# Fitting a nanobody to a glyoxalase-family protein

A phenylalanine flanked by two glutamates sits in a loop of the target, a glyoxalase/bleomycin resistance/extradiol dioxygenase family protein from Thalassospira marina. A binder approaching it meets an oily ring and negative charge side by side.

Target sequence: MAHIEHVALWTRDLSASAEFWQHYFGAQLSPVYSSQNRPGYQSIFVSLEKDTRIELMTGPWVHQIQEFEFEGWSHIAISLGSELAVNDKAVELARAGFDVKGPRHTGDGYYEAVFIAPGNILVEILV

Starting nanobody (VHH): QVQLVESGGGLVQAEGSLRLSCLVSGDTSNVSSIGWYRQAPGKQREFVARIVRDYLKNYADSVRGRFTISKDNSKKTLYLQMGSLQPEDTAVYYCRLRSSDVYWGQGTQVTVSS

The two are predicted to dock like this:
């Protein structure tokens, strides 16, 4: 049976991105992998509570930031399990200097907040 | 088409503050992002802050907590409030708007003295 094992995100600052996920989402971090075939490529896996992981990757070719609303990747959505958890996380992130929109009830049935994480990753936190 | 005109640059002491403005004229329908980039001498132009989807603010790590982006739709003006300025913030600051095309202003110089 197919399932998403991980999604992968480029970042220019591997340690700062990994520390964000560890600090705010309690993630477990893998050791740093350094590629022999692509000099300067490094990656760290971010494990949250469920099986699906986030792979953070960097390399010396990573200099431009993501544009939004292009064909392709848009965002990731992270379930926090309750409206209280979404509210508390939104407040915590806002106090840390992130612009957090919401939480709100959406027209398609979610309770969610939205922000942009380090690495210019659009994130929804929801129930 | 879209025109962007920056203002508010100047010389300021370290730890000081400055407010940049970007006046937007022309067709602003379907804007996906509007923001600020900067270019220090001998460096590539780099992202500073932007408003995505007309409401969501996004900051470079180096300025989060020190800079605040905002806009006033009635005045068609984008702002960048810069606080706790350091010499490494010295650059030409450019307003950038993305819709179906990308538009840039001509830039305004910010110089932070130690």
């Amino acid at each position: 049976m197919a399932h998403i094992e991980h999604v992968a995100l480029w970042t220019r600052d591997l340690s700062a991105s990994a520390e964000f996920w560890q600090h705010y989402f309690g993630a477990q971090l893998s050791p740093v992998y350094s590629s022999q075939n692509r000099p300067g490529y490094q990656s760290i896996f971010v494990s949250l509570e469920k099986d699906t992981r986030i792979e953070l990757m960097t390399g010396p070719w990573v200099h431009q930031i993501q544009e939004f609303e292009f064909e392709g990747w848009s965002h990731i959505a992270i379930s926090l399990g309750s409206e209280l958890a979404v509210n508390d996380k939104a407040v915590e992130l806002a106090r840390a200097g992130f612009d957090v929109k919401g939480p709100r009830h959406t027209g398609d049935g979610y309770y969610e907040a939205v922000f942009i994480a380090p690495g210019n990753i659009l994130v929804e936190i929801l129930v | 088409q879209v025109q962007l005109v920056e203002s508010g640059g100047g010389l300021v002491q370290a730890e000081g503050s400055l407010r940049l403005s970007c006046l937007v004229s022309g067709d602003t329908s379907n804007v996906s992002s509007i923001g600020w980039y900067r270019q220090a001498p001998g460096k590539q132009r780099e992202f500073v802050a932007r408003i995505v989807r007309d409401y969501l603010k996004n900051y470079a790590d180096s300025v989060r907590g020190r800079f605040t982006i905002s806009k006033d739709n009635s005045k068609k003006t984008l702002y960048l409030q810069m606080g706790s300025l350091q010499p490494e913030d010295t650059a030409v600051y450019y307003c950038r708007l993305r819709s179906s095309d990308v538009y840039w202003g001509q830039g305004t110089q910010v110089t932070v003295s130690s």

Every structure and change in binding described here is predicted rather than measured. Numbering runs sequentially along each chain, without an antibody scheme.

At the start, the binder's CDR2 loop lies against target Phe68 and the strand carrying Ile116, while binder Arg53, Arg96 and Arg98 pair with the flanking glutamates, Glu67 and Glu69. Each trial mutates the parent, meaning the best binder so far.

## Trial 1: Arg96 to Ser

What happens when this long CDR3 side chain shrinks to serine?

Result: The mutation is predicted to diminish binding. Arg96 forms a salt bridge with target Glu67, which a short, neutral serine cannot reproduce. That loss is the likely cause, though the variant cannot be placed reliably on the target.

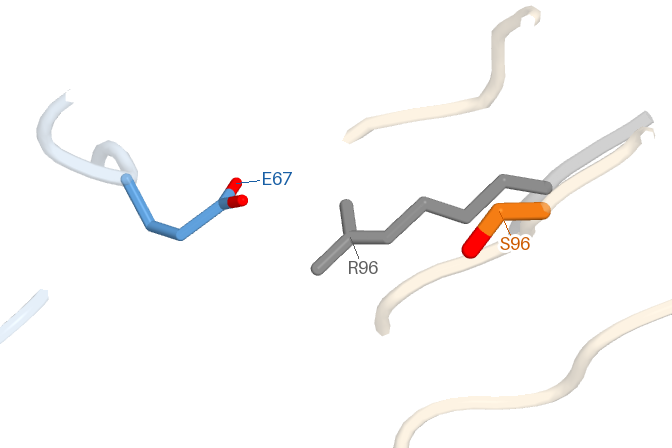
Arg96 to Ser beside target Glu67, with the old side chain gray, the new one orange and the target blue. In every panel, a dashed line is a polar contact in that particular model; some don't hold up in repeat predictions, and the text doesn't count them.

## Trial 2: Ser33 to Arg

How does an extra positive charge in CDR1 fare?

Result: The calculation disfavors it. Ser33 only grazes target Glu67, and with arginine no dependable binding arrangement emerges. Although the charges are complementary, there may be too little room for so long a side chain.

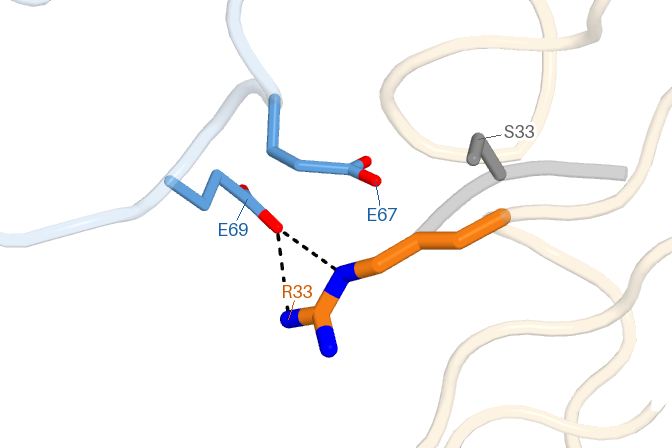
Ser33 to Arg near target Glu67 and Glu69.

## Trial 3: Arg98 to Tyr

What does trading charge for an aromatic ring do in CDR3?

Result: Predicted binding is about the same, so the parent stays. Tyrosine still lies against target Glu67 but gives up arginine's salt bridge there and its contact with target Phe70. Its hydrogen bond goes to the target backbone at Glu69 instead of Phe68. Among other shifts, binder Ser32 and Ser33 gain hydrogen bonds to the glutamates, perhaps offsetting the losses.

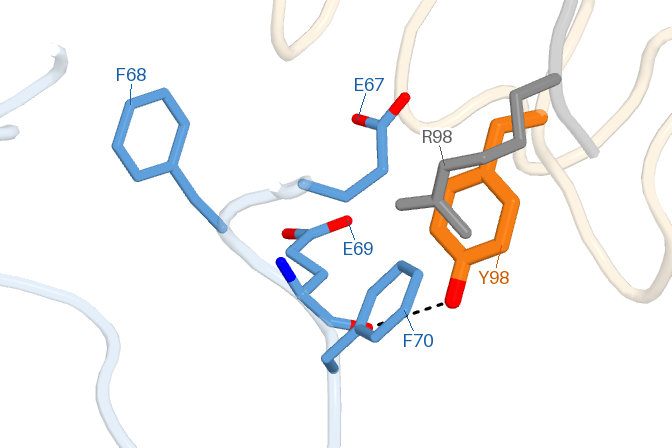
Arg98 to Tyr with target Glu67, Phe68, Glu69 and Phe70.

## Trial 4: Ser32 to Asn

What follows from a somewhat longer polar side chain in CDR1?

Result: This mutation is predicted to boost binding, and the variant becomes the parent. Serine brushes target Glu69, whereas asparagine brushes Phe68 too, and binder Leu56 gains contact with target Asp99. Such light contacts do not fully explain the gain.

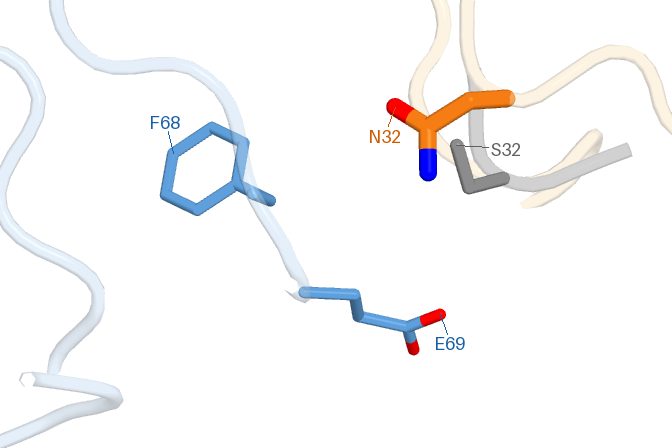
Ser32 to Asn beside target Phe68 and Glu69.

## Trial 5: Val52 to Trp

How does CDR2 respond to a much larger side chain?

Result: The calculation shows no clear preference, and valine stays. Valine rests on target Phe68, while tryptophan also reaches target Leu122 and Glu69, hydrogen-bonding to the latter. A wider footprint does not automatically improve predicted binding.

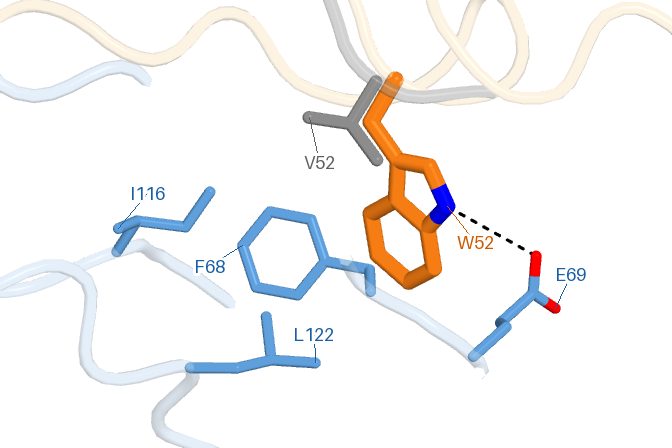
Val52 to Trp with target Phe68, Glu69, Ile116 and Leu122.

## Trial 6: Asn32 to Arg, Arg98 to Gly and Ser100 to Gly

What if CDR1 takes an arginine while CDR3 takes two glycines?

Result: The combination is disfavored by the calculation. Arg32 forms a salt bridge with target Glu69, but Gly98 gives up the bridge to target Glu67, the packing against Phe70 and the hydrogen bond to Phe68's backbone. Gly100 merely skims target Phe70. The losses, perhaps with a floppier CDR3, seem to outweigh the new charge pair.

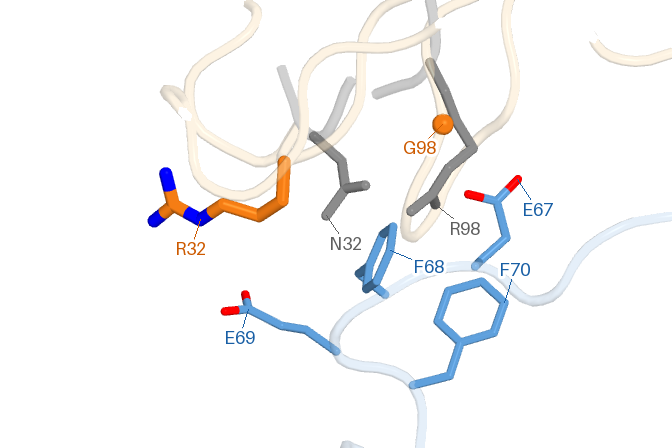
Arg98 to Gly and Asn32 to Arg along target Glu67 to Phe70.

## Trial 7: Arg98 to Lys and Asp101 to Asn

What comes of exchanging one basic residue for another in CDR3 and neutralizing a nearby acid?

Result: Together they are predicted to boost binding, and both are carried forward. Lys98 still lies against target Glu67 and Phe70, without arginine's salt bridge or hydrogen bond, while binder Asn32 gains a hydrogen bond to the backbone of target Phe68. Position 101 makes no lasting contact before or after. Removing its negative charge may suit the acidic target loop, but neither mutation is tested alone.

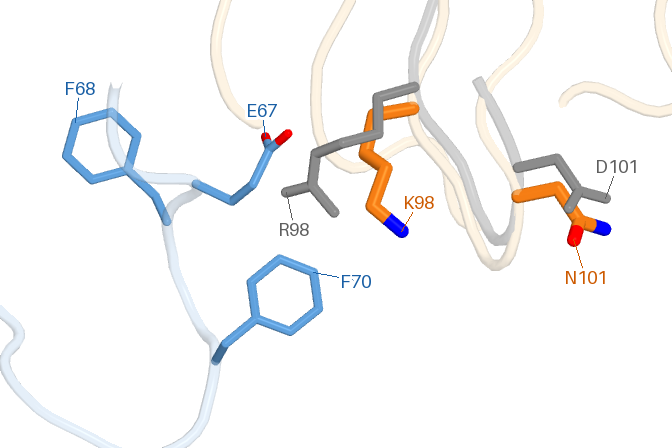
Arg98 to Lys and Asp101 to Asn with target Glu67, Phe68 and Phe70.

## Trial 8: Ser33 to Thr, Val52 to Trp and Ser100 to Gly

How does a mutation in each CDR play out?

Result: The calculation favors this set, which becomes the parent. Where Ser33 grazed target Glu67, Thr33 settles against target Phe68. Trp52 again covers target Phe68, Glu69 and Leu122, and both it and binder Asn32 hydrogen-bond to that glutamate. Position 100 remains without steady contact. Enclosing the ring while satisfying the neighboring acid plausibly explains the gain.

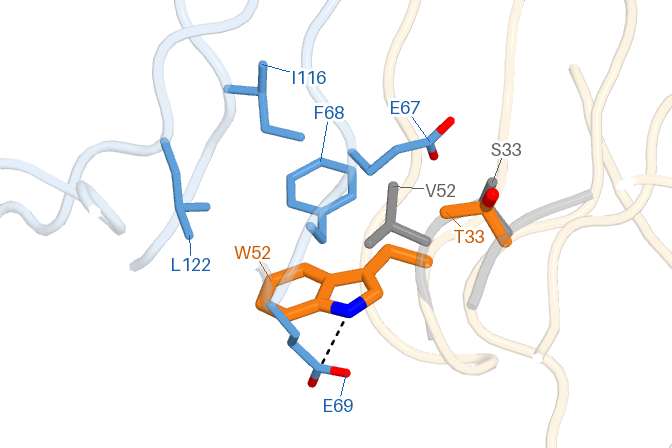
Val52 to Trp and Ser33 to Thr with target Glu67, Phe68, Glu69, Ile116 and Leu122.

## Trial 9: Asn32 to Leu and Arg96 to Asn

What is the effect of making CDR1 oilier and CDR3 less positive?

Result: The pair is predicted to diminish binding. Leu32 touches target Glu69 but cannot keep asparagine's hydrogen bond, and Asn96 loses the salt bridge to target Glu67. Binder Arg50 picks up a bridge to that glutamate, apparently without making up the difference.

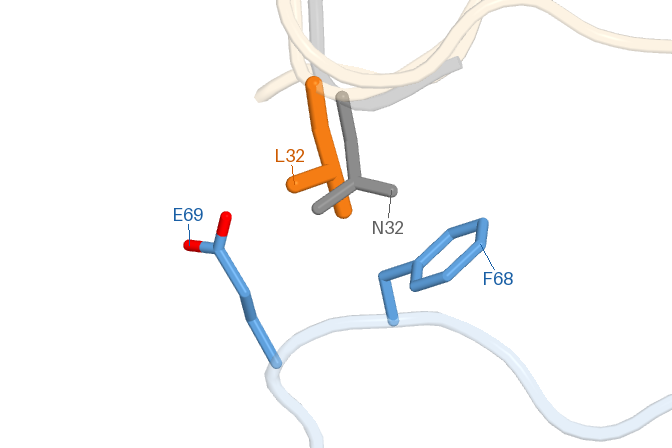
Asn32 to Leu beside target Phe68 and Glu69.

## Trial 10: Asn32 to His and Asn58 to Met

What happens when asparagines in CDR1 and CDR2 are both replaced?

Result: The calculation strongly disfavors the variant. In the parent, Asn32 hydrogen-bonds to target Glu69, while Asn58 rests on target Ile116 and hydrogen-bonds to target Asn120. Methionine is a poor substitute for that polar group, but without a trustworthy model of the complex, the cause remains uncertain.

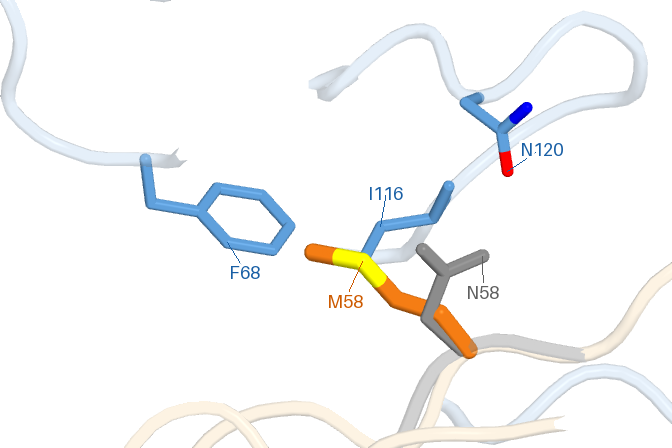
Asn58 to Met, laid onto the parent's pose, with target Phe68, Ile116 and Asn120.

## Trial 11: Leu56 to Pro and Asn58 to Thr

How do proline and threonine fare in CDR2?

Result: They are predicted to diminish binding sharply, and no convincing pose is found. Leu56 normally lies across target Asp99, Lys101, Phe115 and Ile116. Proline offers less reach and may distort the backbone, while threonine may miss Asn58's hydrogen bond to target Asn120. Either or both could be responsible.

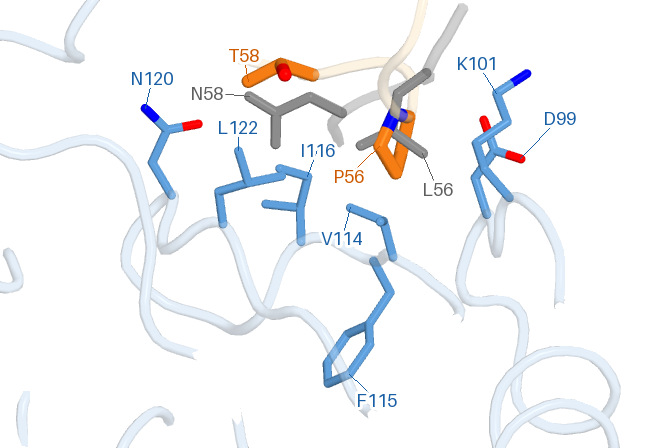
Leu56 to Pro and Asn58 to Thr with target residues including Asp99, Lys101, Ile116 and Asn120.

## Trial 12: Arg50 to Pro

What does a rigid residue do at the start of CDR2?

Result: It is heavily disfavored by the calculation. Arg50 lies along target Ile65 and Phe68 and hydrogen-bonds to the backbone of Gln66. Proline keeps none of this. Binder Asn32 also loses its bond to target Glu69, and Thr33 its packing on target Phe68, suggesting that the disturbance spreads into CDR1.

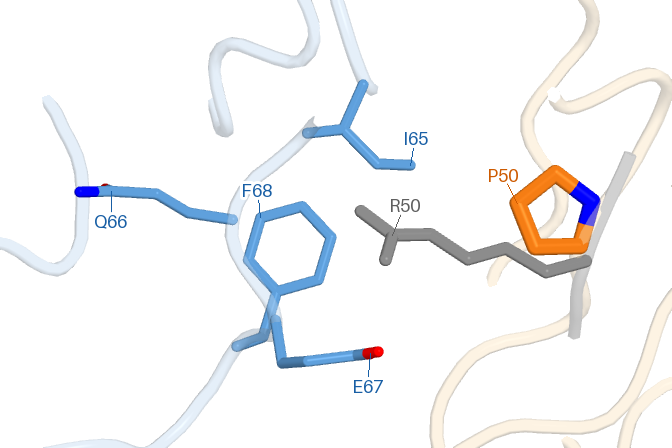
Arg50 to Pro beside target Ile65, Gln66, Glu67 and Phe68.

## Trial 13: Trp52 to Val

What if this CDR2 position returns to its starting residue?

Result: The reversal is predicted to diminish binding. Valine keeps target Phe68 but loses Glu69 and Leu122, and binder Asn32 and Thr33 again lose their holds on the target loop. Tryptophan, neutral in trial 5, therefore matters in this parent, possibly because it works together with CDR1.

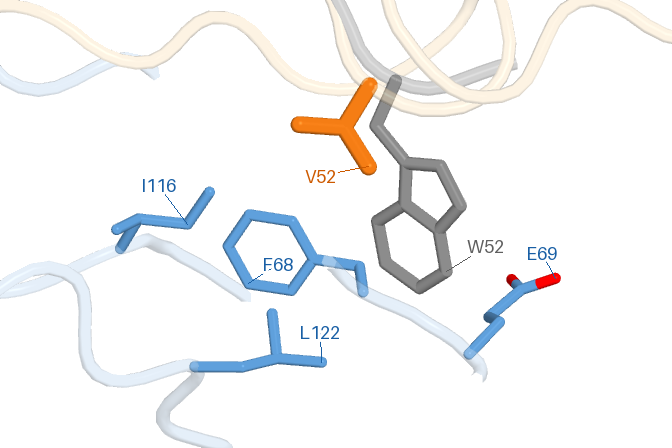
Trp52 to Val with target Phe68, Glu69, Ile116 and Leu122.

## Trial 14: Asn32 to His, Arg50 to Met and Asn58 to Val

How does histidine in CDR1 combine with a more hydrophobic CDR2?

Result: Predicted binding falls steeply, and the binder's placement becomes uncertain. The replaced residues hydrogen-bond to target Glu69, the Gln66 backbone and Asn120, respectively. Methionine and valine side chains cannot donate such bonds, a plausible cause, though the individual effects cannot be separated.

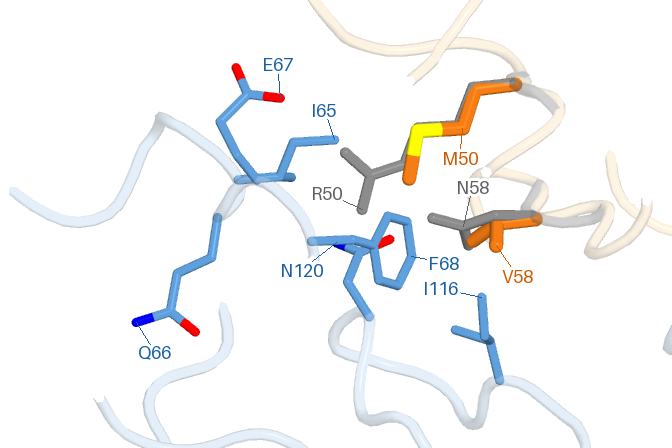
Asn58 to Val and Arg50 to Met, laid onto the parent's pose, with target Ile65 to Phe68, Ile116 and Asn120.

## Trial 15: Arg53 to Lys

What does a swap of basic residues do in CDR2?

Result: Predicted binding is essentially unchanged, and the parent keeps arginine. Both side chains form a salt bridge with target Glu69, so either seems able to supply the charge.

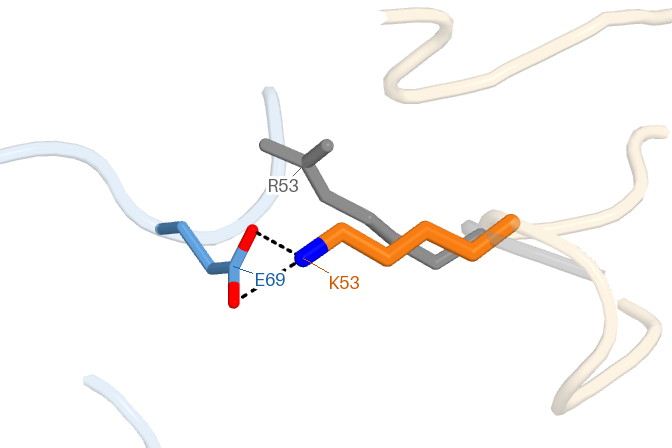
Arg53 to Lys beside target Glu69.

## What this target wants

The best design comes from trial 8 and is predicted to bind far better than the start. It carries Ser32 to Asn, Ser33 to Thr, Val52 to Trp, Arg98 to Lys, Ser100 to Gly and Asp101 to Asn.

Final sequence: QVQLVESGGGLVQAEGSLRLSCLVSGDTSNVNTIGWYRQAPGKQREFVARIWRDYLKNYADSVRGRFTISKDNSKKTLYLQMGSLQPEDTAVYYCRLKSGNVYWGQGTQVTVSS

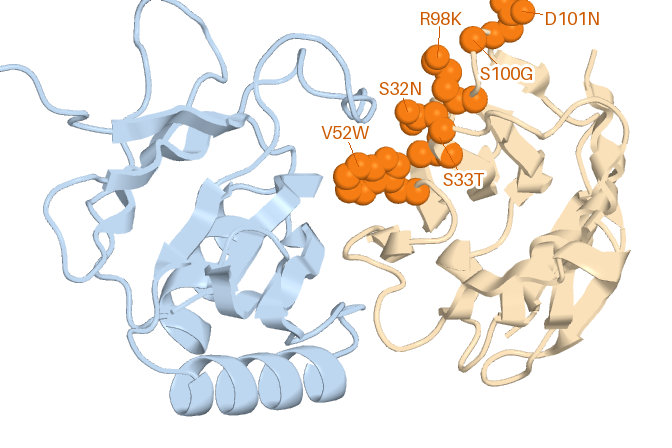
The final complex, with the target pale blue, the binder pale orange and side chains that differ from the start as orange spheres.

The predictions favor surrounding target Phe68 with the binder's compact Thr33, long Arg50 and aromatic Trp52. They also favor partners for the flanking acids: hydrogen-bond donors at binder positions 32 and 52 and a positive charge at 53 for Glu69, and Arg96 with a long side chain such as Lys98 for Glu67. Along the target's Ile116 strand, the favored designs keep hydrophobic Leu56 and polar Asn58, although neither is mutated alone.

The calculation disfavors arginine at binder position 33, short neutral residues at 96, the variants with proline in CDR2, and combinations that swap hydrogen-bonding side chains for oily ones. It also suggests retesting a neutral mutation once its neighbors have changed.